Q: What surface of the target does this antibody Fv cover?

A: The target is thioredoxin from Candidatus Pelagibacterales. The Fv covers a short, alanine-rich helix, the loop after it, and neighbouring residues that include a tryptophan. All structures and binding outcomes here come from computation, not measurement.

Q: The target sequence is: MLIDFTDSDFETKVKNEEVSILQFSAAWCAPCKVLKPIMEKLSDEFKDKANFYYADIDEKAINSASAAAVRGVPTVVVYKKGLEVARKVGGLPEQQMRDFLKENL

The starting Fv is: VH: QVQLVQSGAEVKKPGASVKVSCRASGYTFIYHLHSWVRQAPGQGLEWMGWISARFDISDYSQKLQGRVTMTTDTSTNTVYMELRTLQSDDTAVYYCARLELLISGMLITYSIDVWGQGTTVTVSS VL: DVVMTQSPLSLPVTLGQPASISCRSSQSLLGSELRAALNWFQQGPGQSPRRLIYKASNRSSGVPDRFSGSGSGTDFTLKISRVEAEDVGVYYCMQSLQEPYTFGGGTKVEIK

Modelled complex:
């Protein structure tokens, strides 16, 4: 299950979590719509390893997108205790996204 | 009011380093990227890179890679730029700048919406 | 690197008359995308730059409506409909679509 992310969630949740996965996205973004169900599936597969967030850059996550230097959507960022350890820009097929997550969990 | 206030002028010898500070006020510091831009005497503007205070990530222009370091202090809302191994052609006014995220259709871009007052750095033997 | 070329380099104008400044990108592949990241700045004598225009045609807050930006593809224009004494200074275009961000060489506007 993807958690709906708000800018305040970074300080109140993400900074204290062992692993957090943020999908920066927008409703108008076709590749984001393709990636979202993939990430929902992967969030269940890795539920014991990480918390997964959906961050809409047009809504409640614009400030976090700005601070993260997001230049394209979708962008998936892996945080450990609030520190960025990896990112992937653009949509990926499910297996490539799974491999990316496994490498960074 | 939104402000970027920079440290005072510096005079340096070739081979030295300089560290310029830029204090932000009037906005949420960690929500913005910050850049530095320099202007040699009688010349145009040269972008030097950006830094994120929240995530401590940065990217520098290729020309300056290896000589420039940008840092931040979130307790004082301050951005720093350090330029090492100074040469005479590093003589310039150094501006700190705030970046604004812009969304245009499907594009995400950044613009400079606020500038500091500038810091003159003179490198002379 | 994307080269931004401005013309003219020097623009003497009479008070109350229009002024027009051109900015051209070296890379045509940036066409419709460049509008989203085309900026104009004004630098008054002895002052830091300030943003006038972003997204090619949007005025920043507090910028008088005598300033307007236009253009598409690789060619962009800044116009001042009626030049005032406070408009003297150097004007720069900048693209922020690709790193490194690059500025035009500047256009010096003077009252003749």
């Amino acid at each position: 299950m993807l958690i709906d992310f708000t800018d305040s969630d970074f300080e109140t949740k993400v900074k204290n979590e062992e692993v957090s996965i943020l999908q920066f996205s927008a409703a108008w973004c076709a590749p984001c719509k393709v990636l979202k169900p993939i990430m929902e599936k992967l969030s269940d597969e890795f539920k014991d390893k990480a918390n997964f967030y959906y961050a809409d850059i047009d809504e409640k996550a614009i400030n976090s997108a700005s601070a993260a230097a997001v230049r394209g959507v979708p962008t998936v960022v892996v945080y450990k205790k609030g520190l960025e350890v990896a990112r992937k820009v653009g949509g990926l097929p499910e297996q490539q996204m799974r491999d990316f997550l496994k490498e960074n969990l | 009011q939104v402000q970027l206030v920079q440290s005072g002028a510096e005079v340096k010898k070739p081979g030295a380093s300089v560290k310029v500070s830029c204090r932000a006020s009037g906005y949420t510091f960690i929500y913005h990227l910050h850049s530095w831009v320099r202007q040699a005497p009688g010349q145009g503007l040269e972008w030097m890179g950006w830094i994120s205070a929240r995530f401590d990530i940065s990217d520098y222009s290729q020309k300056l890679q290896g000589r420039v370091t940008m840092t931040t202090d979130t307790s004082t809302n301050t951005v720093y730029m350090e330029l090492r191994t100074l040469q005479s052609d590093d003589t310039a006014v150094y501006y700190c700048a705030r970046l604004e995220l812009l969304i245009s259709g499907m594009l995400i871009t950044y613009s400079i919406d606020v500038w500091g007052q500038g810091t003159t750095v003179t490198v002379s033997s | 690197d994307v080269v931004m070329t401005q013309s003219p380099l020097s623009l003497p104008v009479t008070l109350g008359q229009p002024a027009s400044i051109s900015c051209r990108s070296s890379q045509s592949l940036l066409g419709s995308e460049l509008r989203a990241a085309l900026n104009w700045f004004q630098q008054g004598p002895g002052q830091s730059p300030r943003r006038l225009i972003y997204k090619a045609s949007n005025r920043s807050s507090g910028v008088p409506d005598r300033f307007s930006g236009s253009g598409s593809g690789t060619d962009f224009t800044l116009k001042i409909s009626r030049v005032e004494a406070e408009d003297v200074g150097v004007y720069y275009c900048m693209q922020s679509l690709q790193e490194p961000y690059t500025f035009g060489g500047g256009t010096k506007v003077e009252i003749k």

How are residues labelled?

A: H: marks the binder's heavy chain and L: its light chain, and target residues have no prefix. Numbering runs sequentially along each chain. Each mutant is built on and compared with the current lead, initially the starting Fv.

Q: For predicted binding, is phenylalanine in place of H:Ile103 an improvement or a regression?

A: A large regression. This CDR-H3 isoleucine rests against Ile57, and the mutant cannot be placed reliably on the target. A rigid ring may be too bulky here.

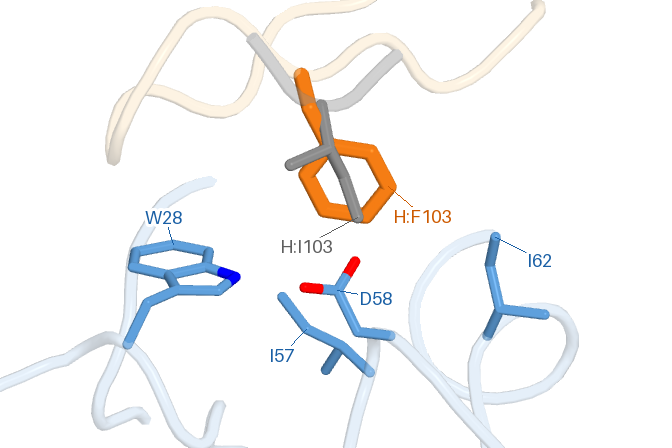
Phenylalanine in place of H:Ile103 near Trp28, Ile57 and Asp58, with the old side chain gray, the new one orange and target residues blue. The close-ups each come from a single predicted structure, whose polar contacts are dashed; the description keeps to bonds found in a majority of the models.

Q: Rate valine in place of H:Leu107 as positive, negative or null for predicted affinity.

A: Positive, most likely, and this mutant becomes the current lead. Neither side chain at this CDR-H3 position touches the target consistently, so contacts do not explain the gain.

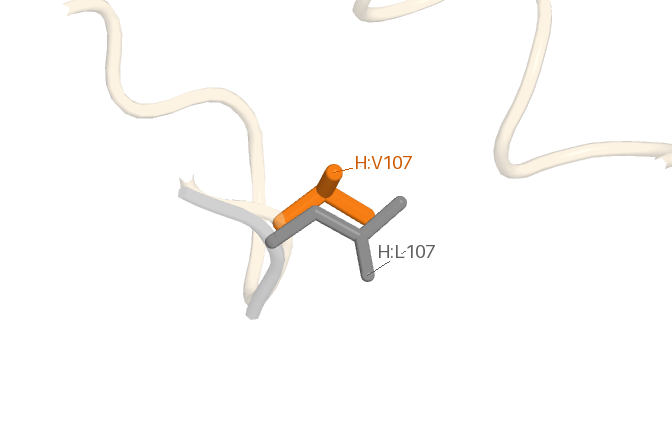
Valine in place of H:Leu107, with no target residue close enough to draw.

Q: Do leucine in place of H:Tyr31 and valine in place of H:Ile108 strengthen, weaken or preserve binding?

A: They weaken it greatly, by this estimate, leaving no dependable binding mode. In the lead, H:Tyr31 of CDR-H1 lies against Asn63 and makes a backbone hydrogen bond to Ser66, while H:Ile108 of CDR-H3 meets Ile57, Arg71, Gly72 and Val73. Both substitutions remove bulk, and either could be responsible.

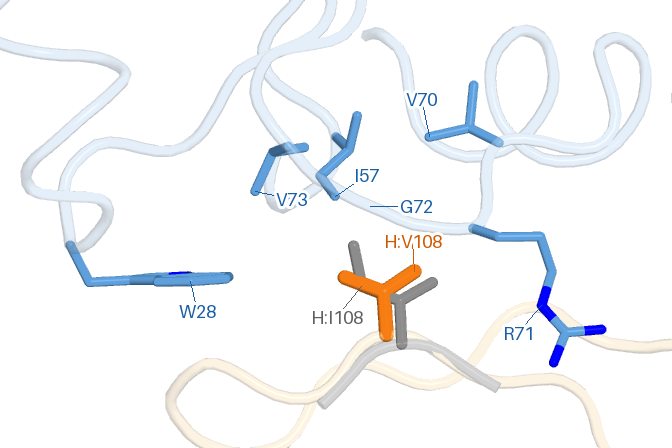
Valine in place of H:Ile108, beside Ile57 and Val70 through Val73.

Q: Is predicted binding diminished with valine in place of H:Ile30 and glycine in place of H:Met106?

A: No, it is enhanced, and both carry forward. Position 30 in CDR-H1 goes from grazing Glu11 and Ala67 to grazing only Ala67. H:Met106 leans on Trp28, which glycine merely brushes. Glycine might let CDR-H3 settle differently, but neither substitution can be credited alone.

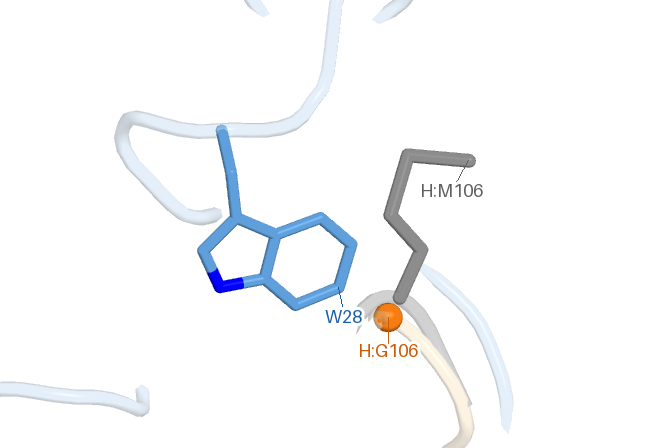
Glycine in place of H:Met106, near Trp28.

Q: Verdict on asparagine in place of H:Leu101?

A: Strongly detrimental in the prediction, with no trustworthy placement on the target. This CDR-H3 leucine covers Ala65 and Ser66 on the helix. An amide is similar in size, but probably pays to shed water without finding hydrogen-bond partners.

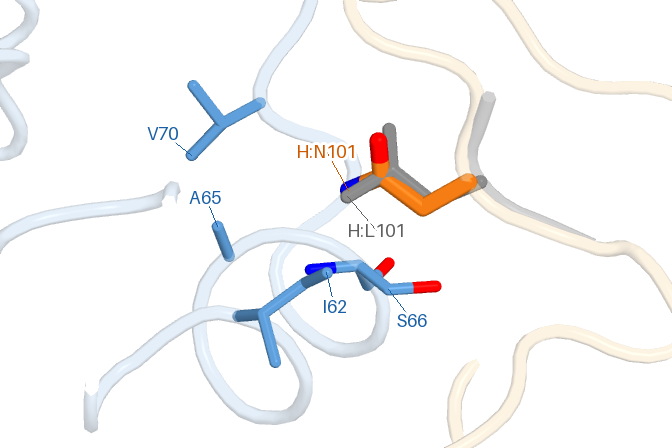
Asparagine in place of H:Leu101, near Ile62, Ala65, Ser66 and Val70.

Q: Is valine in place of H:Leu33 a predicted improvement or regression?

A: A regression. This CDR-H1 leucine touches both Ala67 and Ala69, whereas valine keeps only Ala69. Alanines project very little, so the binder probably has to supply the reach.

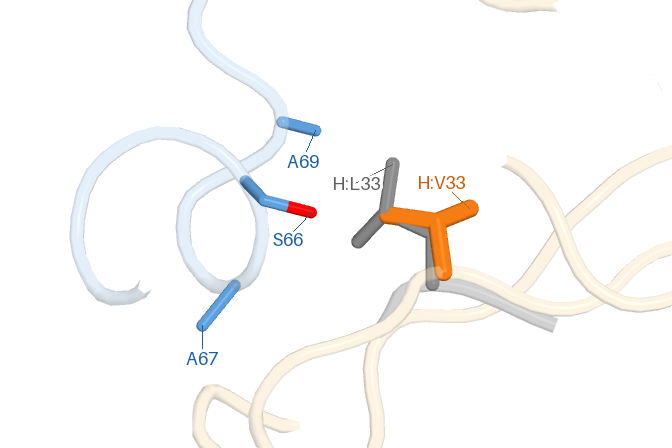
Valine in place of H:Leu33, near Ser66, Ala67 and Ala69.

Q: How do phenylalanine in place of H:Tyr31 and leucine in place of H:Tyr110 rate for expected affinity?

A: Strongly negative, most likely. H:Phe31 keeps the contacts with Asn63 and Ser66. In CDR-H3, H:Tyr110 hydrogen-bonds to the backbone of Ala65, Ser66 and Val70 and lies against Ser66, Ala69, Val70 and Arg71. Leucine retains just Arg71, and H:Leu101 also loses Ala65. That points toward position 110, though the pair cannot prove it.

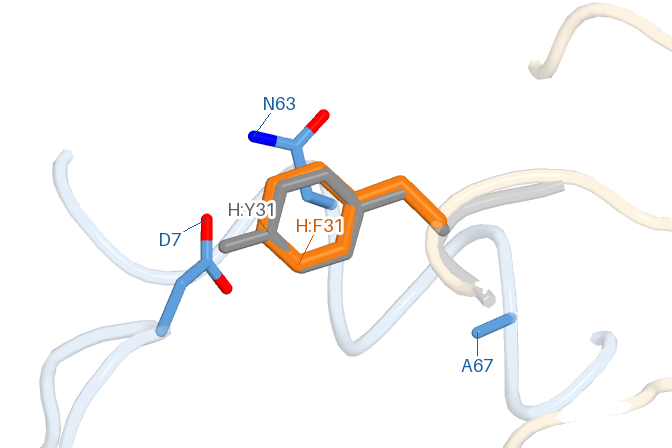
Phenylalanine in place of H:Tyr31, near Asp7, Asn63 and Ala67.

Q: What is your estimate for lysine in place of H:Val30 with histidine in place of H:Leu33: stronger, weaker or preserved binding?

A: Much weaker, by this estimate, and the mutant's position on the target is uncertain. H:Val30 only skims Ala67, while H:Leu33 covers Ala67 and Ala69. A polar ring may suit those methyl groups poorly, but the lysine could contribute too.

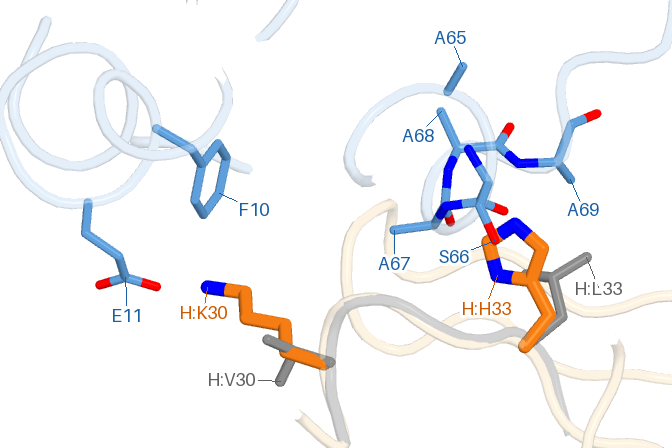
Lysine in place of H:Val30 and histidine in place of H:Leu33, overlaid on the lead's pose near Glu11, Ala67 and Ala69.

Q: Is modelled binding diminished with asparagine in place of H:Tyr110?

A: Yes, greatly. The tyrosine's hydrogen bonds and packing give way to no lasting contact, and this single substitution shows that the position matters in itself. Asparagine can hydrogen-bond, but presumably lacks the length and the broad ring.

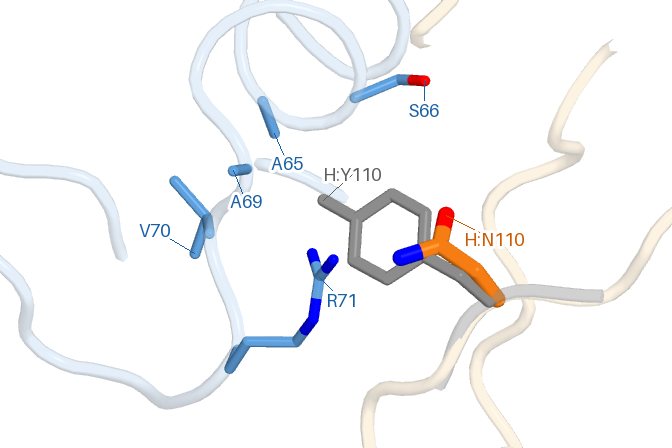
Asparagine in place of H:Tyr110, near Ser66, Ala69, Val70 and Arg71.

Q: Verdict on phenylalanine in place of H:Ile108?

A: Detrimental, as predicted. The ring touches the same residues as the lead's isoleucine: Trp28, Ile57 and Val70 through Val73. However, H:Ile103 loses Ile57, which suggests that the extra bulk displaces a neighbour.

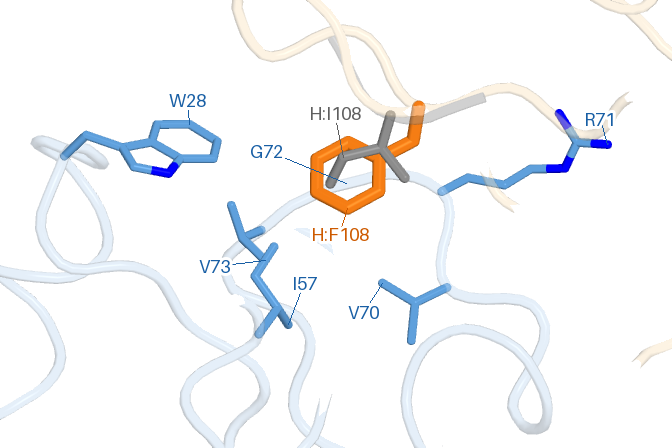
Phenylalanine in place of H:Ile108, near Trp28, Ile57 and Val70 through Val73.

Q: Are glycine in place of H:His32 and methionine in place of H:Leu101 an improvement or a regression for computed binding?

A: A large regression. Methionine still covers Ala65 and Ser66, while glycine gives up the histidine's faint contact with Ser66. Elsewhere, H:Tyr31 loses its hydrogen bond to Ser66, H:Ile108 loses Val73 and H:Tyr110 loses Arg71. Both new residues are more flexible, so either may unsettle the loops.

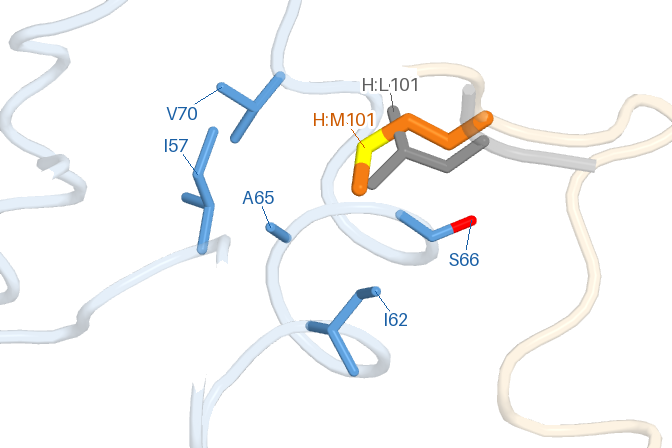
Methionine in place of H:Leu101, near Ile62, Ala65, Ser66 and Val70.

Q: Rate glutamate in place of H:Tyr31 with isoleucine in place of H:Leu33 for predicted affinity.

A: Strongly negative, most likely. Glutamate keeps the tyrosine's contacts and adds a hydrogen bond to Asn63, and H:Phe55 gains contact with Glu84. Isoleucine holds Ala69 but loses Ala67, as valine does. That loss, or an acid near the target's Asp7, may outweigh the gains.

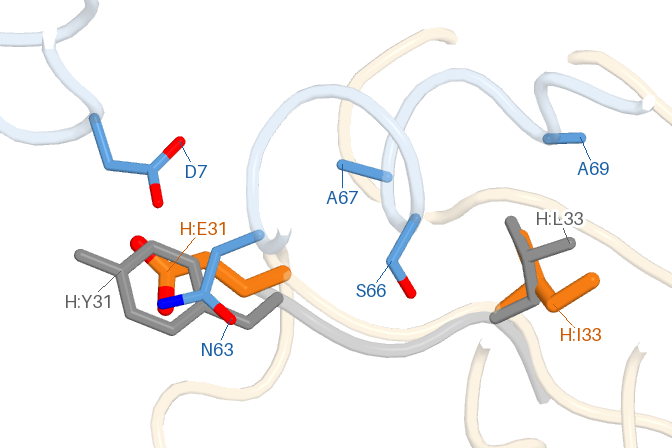
Glutamate in place of H:Tyr31 and isoleucine in place of H:Leu33, near Asp7, Asn63, Ala67 and Ala69.

Q: Does leucine in place of H:Phe55 strengthen, weaken or preserve binding?

A: It roughly preserves it, by this estimate, and the lead stays unchanged. This CDR-H2 ring touches Phe10, Ala67, Ala68 and Tyr79, whereas leucine meets Ala68 and Glu84. H:Tyr110 also loses packing against Val70 and Arg71. The ring appears dispensable despite its broad footprint.

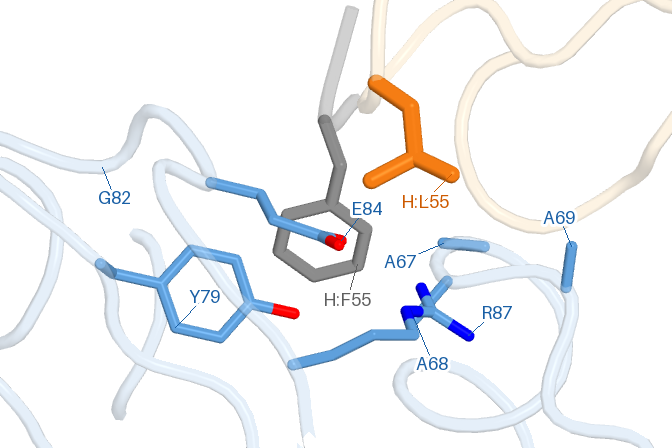
Leucine in place of H:Phe55, near Ala67, Ala68, Tyr79 and Glu84.

Q: Is expected binding diminished with tyrosine in place of H:Arg54?

A: Yes, sharply. Both side chains lie against Phe10 and Ala67 from CDR-H2, so these contacts do not account for it. Charge may matter, since Asp7 and Glu11 are nearby and the arginine forms a salt bridge with Glu11 in the starting design.

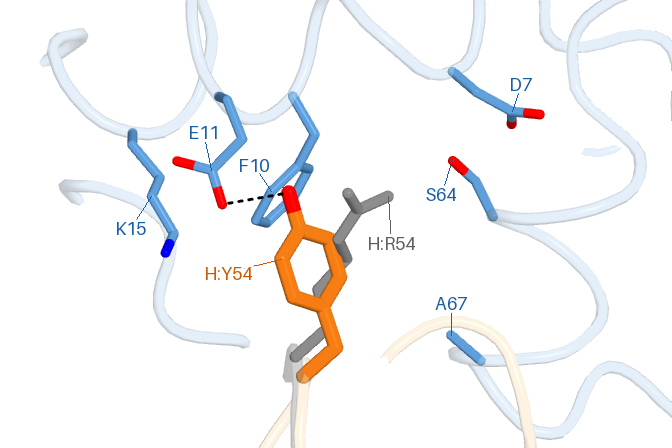
Tyrosine in place of H:Arg54, near Asp7, Phe10, Glu11 and Ala67.

Q: Verdict on methionine in place of H:Gly106 with valine in place of H:Ile108?

A: Detrimental, according to the prediction. Methionine restores packing against Trp28, but valine keeps only Arg71 from the isoleucine's wide patch. Valine may be too short, although the methionine could share the blame.

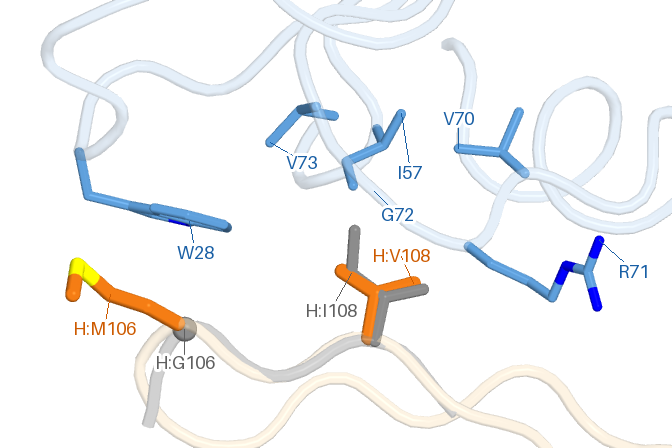
Methionine in place of H:Gly106 and valine in place of H:Ile108, near Trp28, Ile57 and Arg71.

Q: Are lysine in place of H:Tyr110 and tryptophan in place of L:Ser96 a predicted improvement or regression?

A: A large regression, with no reliable arrangement of the complex. Lysine removes the tyrosine's ring and hydroxyl and brings positive charge near Arg71. Tryptophan adds bulk in CDR-L3, where serine has no consistent target contact. Their effects cannot be separated.

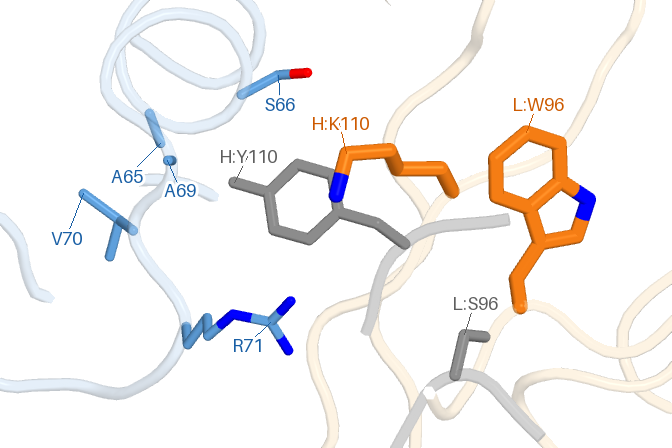
Lysine in place of H:Tyr110 and tryptophan in place of L:Ser96, near Ser66, Val70 and Arg71.

Q: Rate serine in place of H:Phe55 as positive, negative or null for predicted affinity.

A: Positive, most likely, and it becomes the current lead. Serine trades the ring's packing for a hydrogen bond to Glu84 on a target strand, and H:Asp59 gains a salt bridge with Arg71. Since leucine only breaks even, the benefit plausibly comes from these polar pairings.

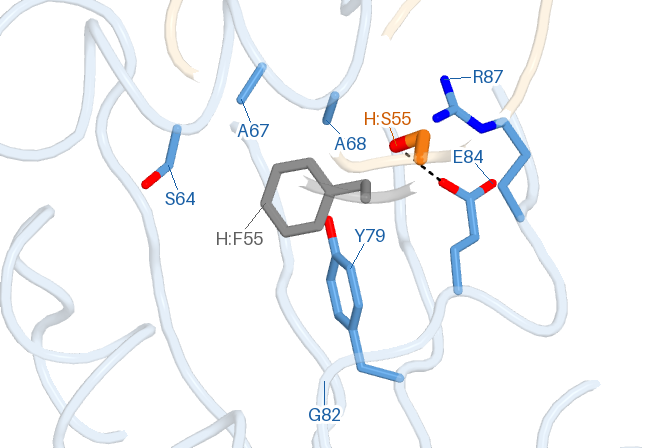
Serine in place of H:Phe55, near Ala68, Tyr79, Glu84 and Arg87.

Q: Which design comes out best overall?

A: That last mutant, carrying H:Val30, H:Ser55, H:Gly106 and H:Val107. It is predicted to bind far better than the starting Fv, with a confidently modelled interface.

Its sequence is: VH: QVQLVQSGAEVKKPGASVKVSCRASGYTFVYHLHSWVRQAPGQGLEWMGWISARSDISDYSQKLQGRVTMTTDTSTNTVYMELRTLQSDDTAVYYCARLELLISGGVITYSIDVWGQGTTVTVSS VL: DVVMTQSPLSLPVTLGQPASISCRSSQSLLGSELRAALNWFQQGPGQSPRRLIYKASNRSSGVPDRFSGSGSGTDFTLKISRVEAEDVGVYYCMQSLQEPYTFGGGTKVEIK

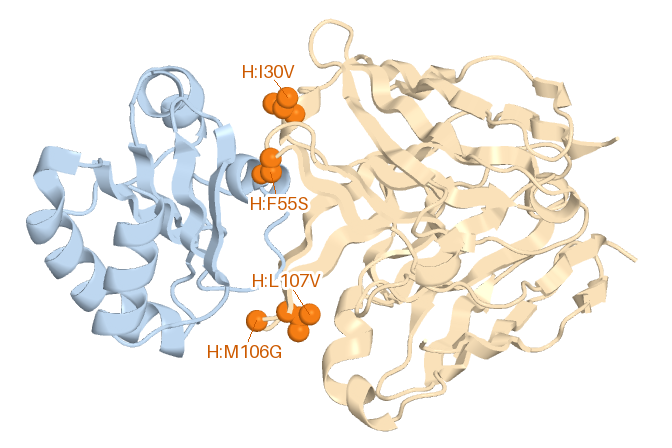
The final complex, with the target pale blue, the binder pale orange and side chains that differ from the start as orange spheres.

Q: What does this target want from a binder?

A: The predictions favor closely fitted aliphatic side chains: H:Leu101 over Ala65 and Ser66, H:Leu33 over Ala69, and H:Ile103 and H:Ile108 around Trp28 and Ile57. Beside them, H:Tyr110 supplies both a ring and a hydrogen bond to the Val70 backbone. H:Tyr31 covers Asn63, though it is only ever changed in pairs.

Around this core, they favor arginine at H:54, a small hydroxyl at H:55 facing Glu84, and the acids H:Asp59 and L:Glu99 paired with Arg71. Small residues fit at H:106 and H:107.

They disfavor phenylalanine at H:103 or H:108, asparagine at H:101, valine at H:33, and replacing H:Arg54 or H:Tyr110. On this surface, shape and chemical fit appear to matter more than simply touching more of the target.